# Editing a minibinder against a DUF3363 domain-containing protein

The target was a DUF3363 domain-containing protein from Asticcacaulis endophyticus.

Target sequence: MKSVNTSSKVFGAQVTQALRARYNWMIEEGLFQSNGDGTFSYDRNLEKQLTDREKATEGQRLSQELGKPMGRIVRYENFEGKLTGSVTLSNGDKFAVVERARDFALVPWRPVLERHIGKQVGGISRGDNVSWSFGRDRGLSR

Starting binder: SKEIVTVSSAVELISAHLSKKSDATFQEHLKEIFPGLSQVERRKRFVEKARAVAKNHPEDLDFL

Here is the predicted structure of the unmutated complex.
């Protein structure tokens, strides 16, 4: 019998306890359904469901801080606003906070935005991607 | 559409997106295992350890 790493065994028990707690929470929330045979079922959009839940919670927090409702970005429509900061979800997903006159939106982050915090930004949403533009739009001319 | 998996084969999925509304028991376990880390870092390290348990000691995950 080969010996098992003692440090690995200790973390294994703690990890197993945490997994059990998380699994039970998922069951209680209706995100998982036990099949009774050592398996469970979930909808293939689970990660989107969880991400949407967390994004909504952050949006409610920001709405209270800013005194503005959270709005949405219409796909394929130009948007403009002030880039006032960012929020990062527990899975590492990061969103730009774009404040508009009467609302704000959480838009997927890109590294280029770091140098535009505090400034007016614009873009066009294409679902998961945004085509960002900065400064004056000289393409439209006067 | 519905997916069917075992606990040992889906440890990353089970750990995904540590919601602020996660039950306190799970959050306490993570804080004990990885003290002083951000929520993002705790999840990342937890998934790595959970994958190692699933690979090396899958019998520990037969609690269903």
């Amino acid at each position: 019998m080969k010996s098992v790493n003692t440090s690995s065994k200790v973390f294994g028990a703690q990890v197993t306890q945490a997994l059990r707690a998380r699994y039970n929470w998922m069951i209680e929330e209706g995100l998982f359904q036990s099949n009774g045979d050592g398996t469970f079922s979930y909808d293939r959009n689970l990660e989107k469901q969880l991400t949407d839940r967390e994004k909504a919670t952050e949006g409610q927090r920001l709405s209270q801080e800013l005194g503005k409702p959270m709005g949405r970005i219409v796909r394929y429509e130009n948007f403009e606003g002030k880039l006032t900061g960012s929020v990062t979800l527990s899975n590492g997903d990061k969103f730009a906070v774009v404040e508009r006159a009467r609302d704000f939106a959480l838009v997927p982050w890109r590294p280029v935005l770091e140098r535009h915090i505090g400034k007016q930004v614009g873009g066009i949403s294409r679902g998961d991607n945004v085509s960002w533009s900065f400064g004056r739009d000289r393409g439209l001319s006067r | 559409s519905k997916e069917i998996v075992t606990v040992s084969s889906a440890v990353e999925l089970i750990s995904a997106h540590l919601s602020k509304k996660s039950d306190a028991t799970f959050q306490e376990h993570l804080k004990e295992i990885f003290p002083g880390l951000s929520q993002v870092e705790r999840r990342k390290r937890f998934v790595e350890k959970a994958r190692a348990v699933a690979k090396n000691h899958p019998e520990d995950l037969d609690f269903l």

All structures and binding changes described here were predicted by a computational model, not measured.

## L18E, D23Y and F46Y

The binder was first modified through L18E, D23Y and F46Y, and its predicted affinity fell. Originally, loop residues L18 and D23 met target S90 and W25, respectively, while F46 in helix 3 rested against target V15, A18 and L19. The variant could not be placed reliably, so its contacts offered no explanation.

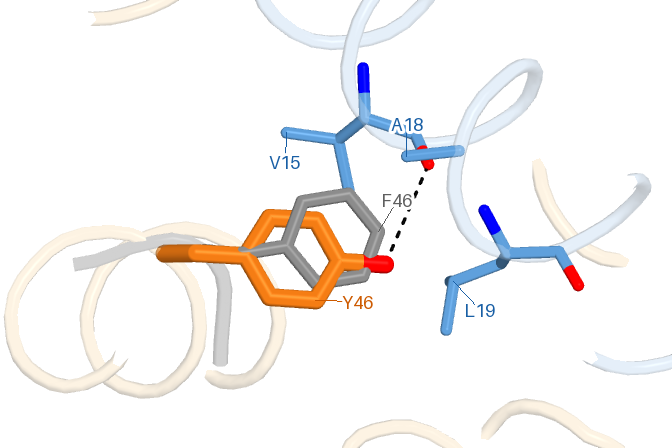
F46Y beside target V15, A18 and L19, with the old side chain gray, the new one orange and target residues blue. These views use one predicted model apiece and draw its polar contacts as dashes; the text counts only contacts that most of the models share.

## L18S and F46Y

Next came L18S with F46Y, and predicted binding worsened. Again the pose was uncertain. Both variants added a hydroxyl at binder position 46, which may have suited its greasy surroundings poorly, but both also replaced L18. The starting design remained the current lead.

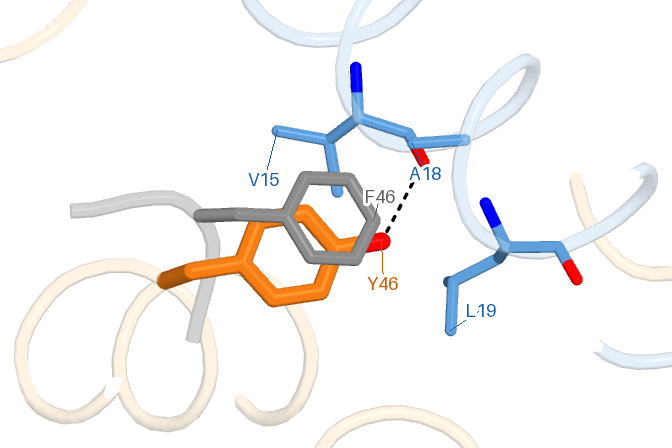
F46Y near target V15, A18 and L19.

## S1K

With S1K in place, the binder appeared to match the current lead in predicted binding. Its first residue kept a backbone-to-backbone hydrogen bond with target R44, an interaction that needs no particular side chain. The edit was not kept.

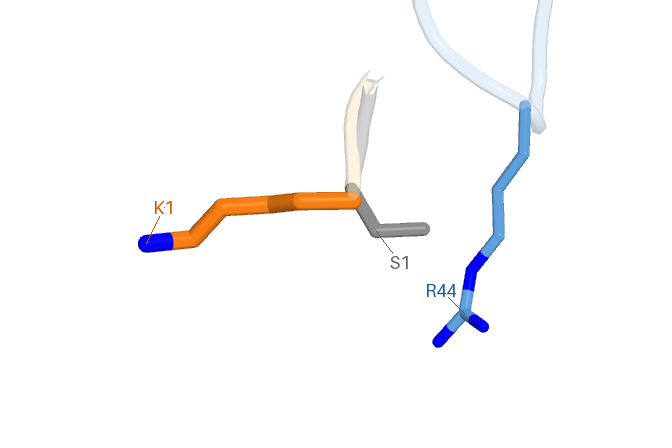
S1K next to target R44.

## S22E

S22E was predicted to come out ahead of the current lead. This loop serine had only grazed target R22 and W25. Glutamate lay against W25, made a backbone hydrogen bond to it and formed a salt bridge with target R53. Its reach and negative charge probably both helped, and the variant became the current lead.

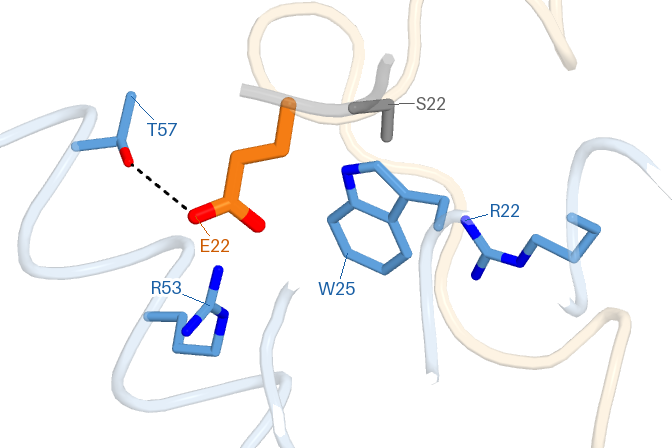
S22E among target R22, W25, R53 and T57.

## E22D and L61S

E22D with L61S was a predicted setback. Aspartate kept the charge and still touched target W25, but lost the hydrogen bond and the R53 salt bridge, plausibly because it is shorter. Serine at binder position 61 also gave up leucine's contact with target L19, so either edit could have been responsible.

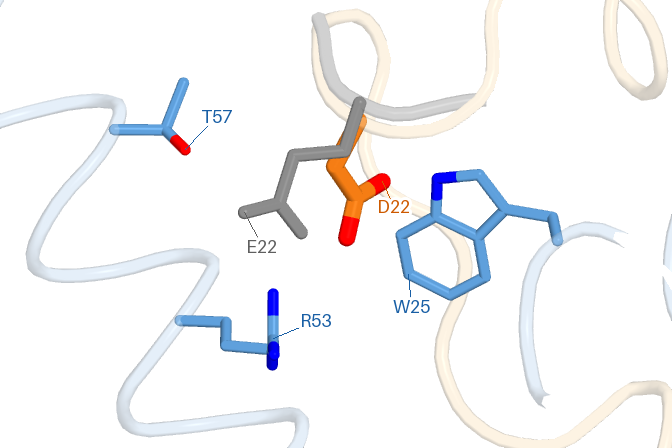
E22D with target W25, R53 and T57.

## K21N

The binder was altered through K21N, and its computed affinity held steady. The loop lysine had sat near the similarly charged target R61, whereas asparagine just brushed target T57. Any relief from repulsion may have been offset by lost contacts with target F40 and R22. Lysine stayed.

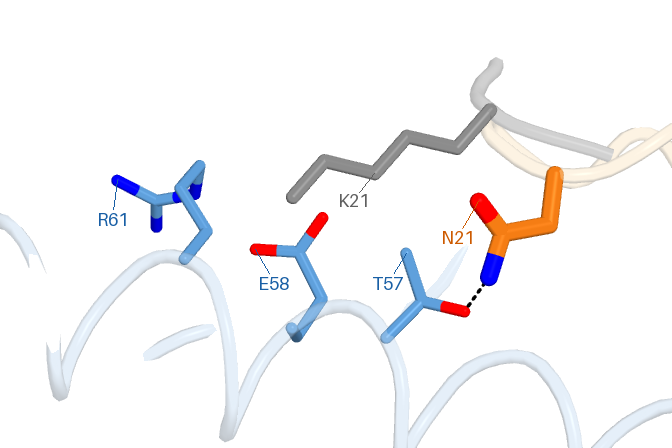
K21N near target T57, E58 and R61.

## F46L, A50P and L64I

When F46L, A50P and L64I were combined, modelled binding worsened. Binder positions 46 and 50 let go of the patch formed by target V15, A18 and L19, and the pose shifted. Leucine is smaller than phenylalanine and proline tends to disrupt helices, so either could have loosened helix 3. Binder I64 kept the contact with target Y23 but traded G38 and T39 for F40.

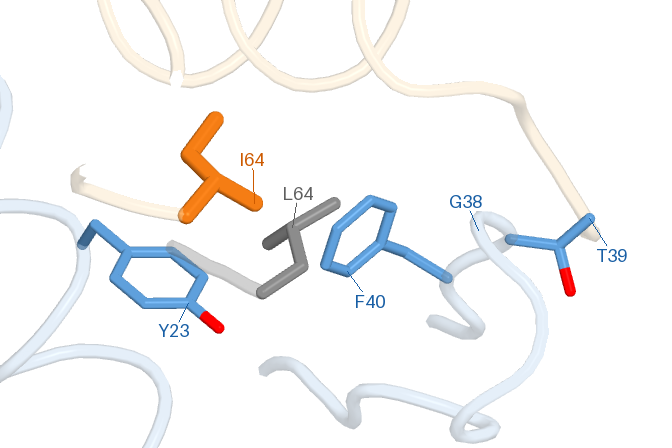
L64I beside target Y23, G38, T39 and F40.

## E32N and A50G

Carrying E32N and A50G, the binder was predicted to match the current lead. Position 32 lost a marginal contact with target Q14, and glycine only skimmed target V15 and L19, where alanine had rested on L19. Neither original side chain seemed crucial, and neither edit was kept.

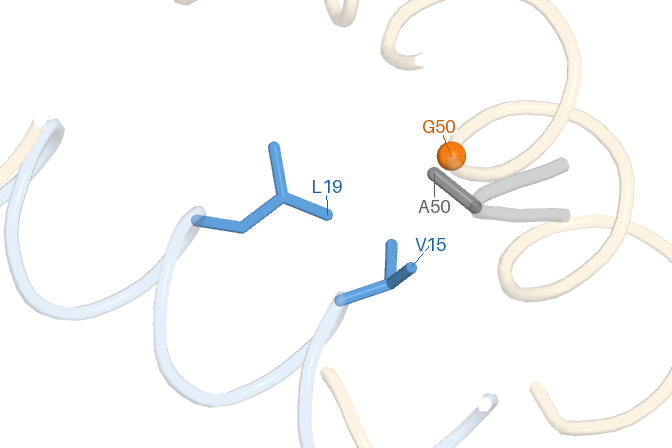
A50G facing target V15 and L19.

## E3D, L13I and F26Y

A variant with E3D, L13I and F26Y was expected to finish behind the current lead. Binder D3 kept its backbone pairing with target Y42 and its salt bridge with R44, but no longer lay against that arginine. Binder I13 lost touch with target L46, while Y26 preserved the contacts with target A18 and R22. Thinner packing may have mattered, though no edit was isolated.

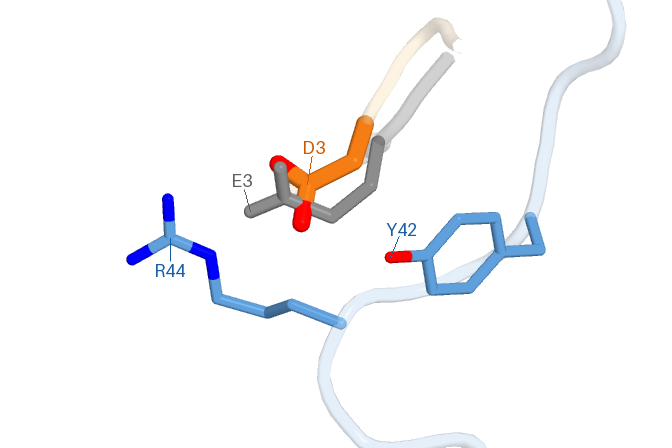
E3D alongside target Y42 and R44.

## L13Y and D60Q

L13Y with D60Q was a computed step backward. Tyrosine in helix 1 spread across target M26, F32, Y42 and E47, and glutamine gained a hydrogen bond to target T16. However, binder V7 and I14 lost target F40, and binder H17 lost its hydrogen bond to target T51. The bulky ring may have displaced its neighbors.

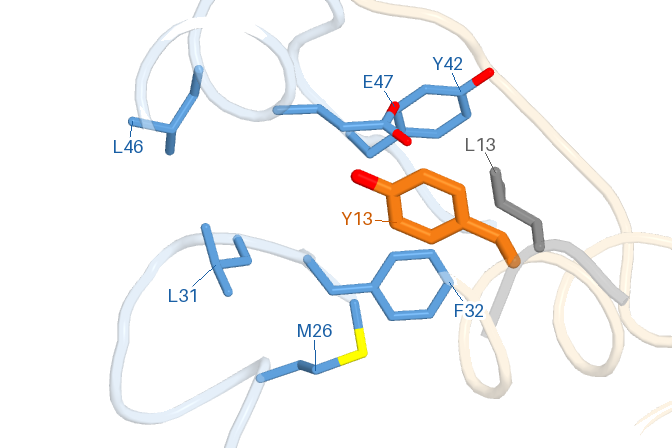
L13Y among target M26, L31, F32, Y42, L46 and E47.

## K20V and H29L

The binder was changed through K20V and H29L, and its predicted affinity rose. The loop lysine had lacked a stable partner, but valine nestled against target W25, L50 and R53. Leucine in helix 2 touched target Q17 and A18, as histidine had. The new hydrophobic contact was a plausible cause, though untested alone. Both edits entered the current lead.

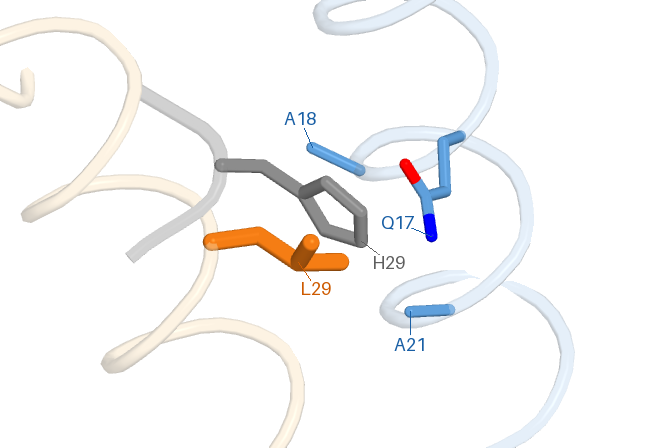
H29L beside target Q17, A18 and A21.

## I14L

For I14L, the modelled consequence was improved binding. Isoleucine in helix 1 already touched target R22, Y23, M26 and F32. Leucine kept those, reached target L19 and made a backbone hydrogen bond to R22. Branching farther from the backbone probably fitted this largely hydrophobic pocket better, and leucine also favors helices. The edit was carried forward.

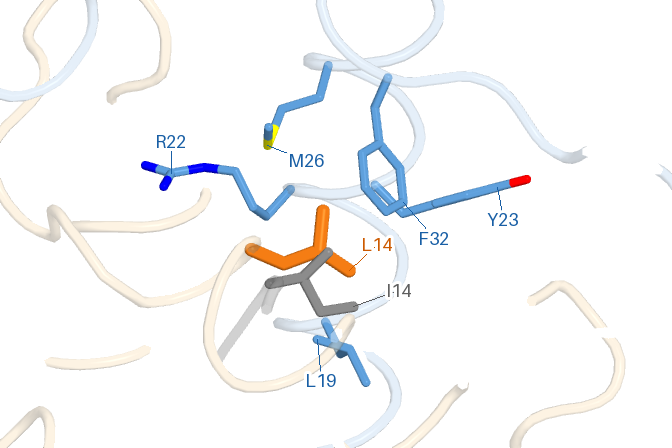
I14L among target L19, R22, Y23, M26 and F32.

## I33M

With I33M in place, the binder was predicted to underperform the current lead. Methionine in helix 2 retained target F11 and Q14 and added V15, while binder H17 and S19 lost contact with target E54. The local contacts did not explain the decline, although a flexible methionine can cost more to hold still.

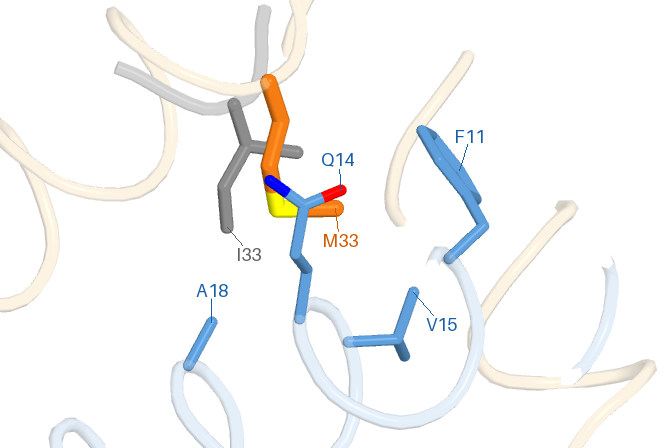
I33M near target F11, Q14, V15 and A18.

## H17M

H17M was expected to come out far behind the current lead. The loop histidine had touched target L50, T51 and E54, with a hydrogen bond to T51. Methionine kept the backbone bond to target R22 but settled against L46, E47 and L50 instead. A compact, polar ring may have suited this partly acidic surface better than a greasy chain.

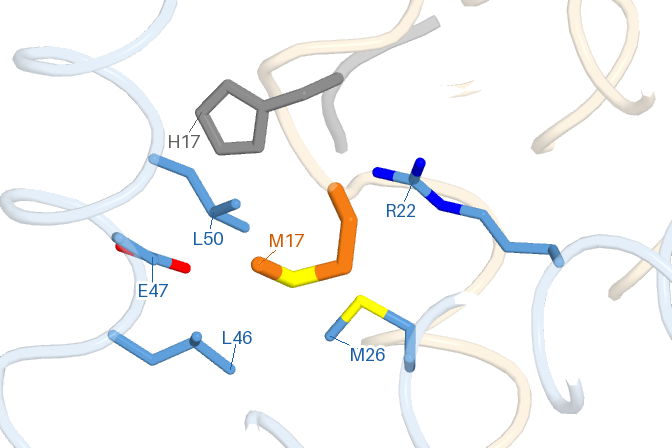
H17M with target R22, M26, L46, E47 and L50, the old binder overlaid on the new pose.

## H17L, K21P and F26L

Together, H17L, K21P and F26L were a large predicted setback. Binder L17, like methionine before it, lost target T51 and E54. Proline, lacking a backbone NH, gave up position 21's hydrogen bond to target T57 and leaned on E54. Binder L26 scarcely reached target A18 and R22. Any of these could have hurt, though H17M had already implicated the histidine.

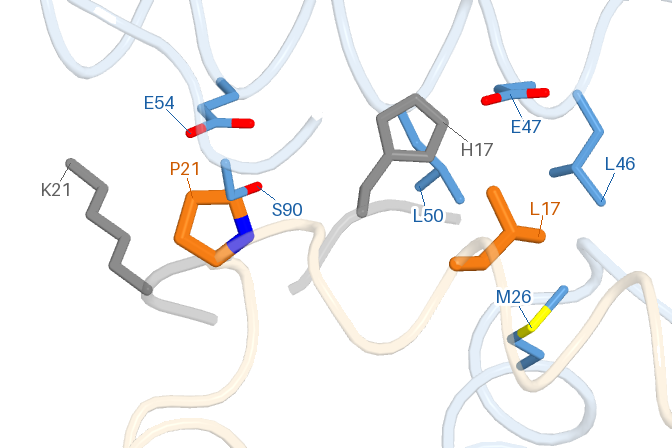
H17L and K21P with target M26, L46, E47, L50, E54 and S90, the old binder overlaid on the new pose.

## L13V, L18P and F26Y

The binder was modified through L13V, L18P and F26Y, and its computed affinity rose. Valine kept target Y42 and exchanged E47 for F32. Proline left target S90 for E47 and N91, gaining a backbone hydrogen bond to R22, while tyrosine stayed against target A18 and R22.

Proline may have stiffened the loop in a useful shape, but credit could not be assigned. Binder H17 lost its hydrogen bond to target T51, suggesting that this bond alone did not explain histidine's value. The variant became the current lead.

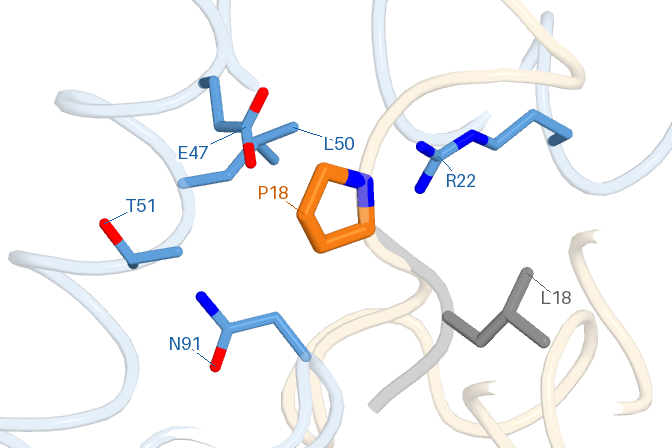
L18P with target R22, E47, L50, T51 and N91, the old binder overlaid on the new pose.

## Y26L

In the case of Y26L, predicted binding worsened sharply. Both side chains touched target A18 and R22, so their partners did not explain the gap, though hydrogen bonds to target Q33 and E54 disappeared elsewhere. A flat aromatic ring can lie along an arginine in a way leucine cannot, which would also fit the earlier variant containing F26L.

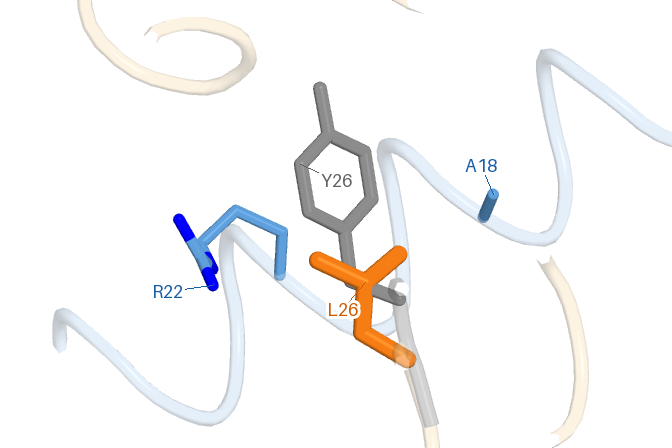
Y26L against target A18 and R22.

## E3W, V20F and V53M

With E3W, V20F and V53M installed, the binder fell far short of the current lead in modelled binding. Tryptophan kept the strand's contacts with target Y42 and R44 but removed a negative charge beside that arginine. Phenylalanine added target R53 to W25, L50 and E54, and methionine added target G12 and T16 to V15. Elsewhere, binder K21 lost contacts with target E54 and E58. Crowding or the lost charge could have been responsible.

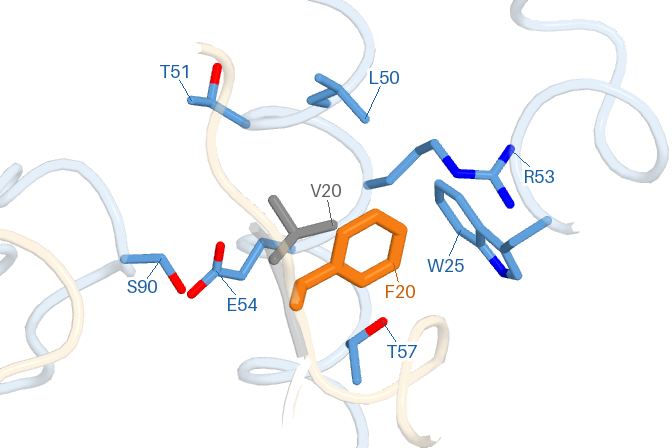
V20F among target residues including W25, L50, R53 and E54.

## S1Q and L14I

S1Q with L14I was predicted to land far behind the current lead. Glutamine kept the backbone bond with target R44 but no longer rested against it. Isoleucine touched target L19 but lost M26 and the backbone bond to R22. Because I14L alone had helped and S1K had been neutral, the reversal at position 14 was the likelier cause.

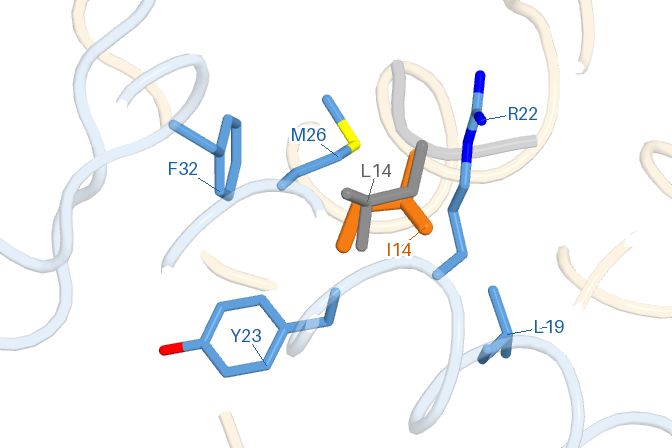
L14I among target L19, R22, Y23, M26 and F32.

## What the predictions favored

The best design carried L13V, I14L, L18P, K20V, S22E, F26Y and H29L, and its predicted binding was far better than the starting design's.

Final binder: SKEIVTVSSAVEVLSAHPSVKEDATYQELLKEIFPGLSQVERRKRFVEKARAVAKNHPEDLDFL

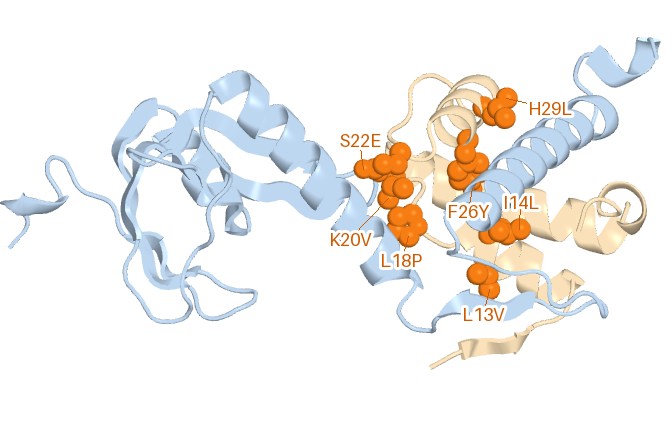
The final complex, with the target pale blue, the binder pale orange and side chains that differ from the start as orange spheres.

The predictions favored a binder whose positions 1, 3 and 5 paired backbone to backbone with target R44, Y42 and F40. Hydrophobic binder residues I33, F46 and F63 covered the target helix running from F11 to Y23.

Single edits gave the clearest preferences: leucine at binder position 14 for the pocket around target M26, histidine at 17, glutamate at 22 beside target W25, an aromatic ring at 26 against target A18 and R22, and isoleucine over methionine at 33. In the final design, binder E22 hydrogen-bonded to target W25 and T57 without its earlier salt bridge, so reach may have mattered as much as charge. Valines at 13 and 20, proline at 18 and leucine at 29 were supported only in combination.

The predictions argued most strongly against replacing binder H17 with a greasy chain, removing the ring at 26 or returning to isoleucine at 14. They also disfavored combinations that replaced binder F46 or put large rings at 3, 13 or 20. Larger side chains often touched more of the target while predicted binding fell, so fit appeared to matter more than bulk.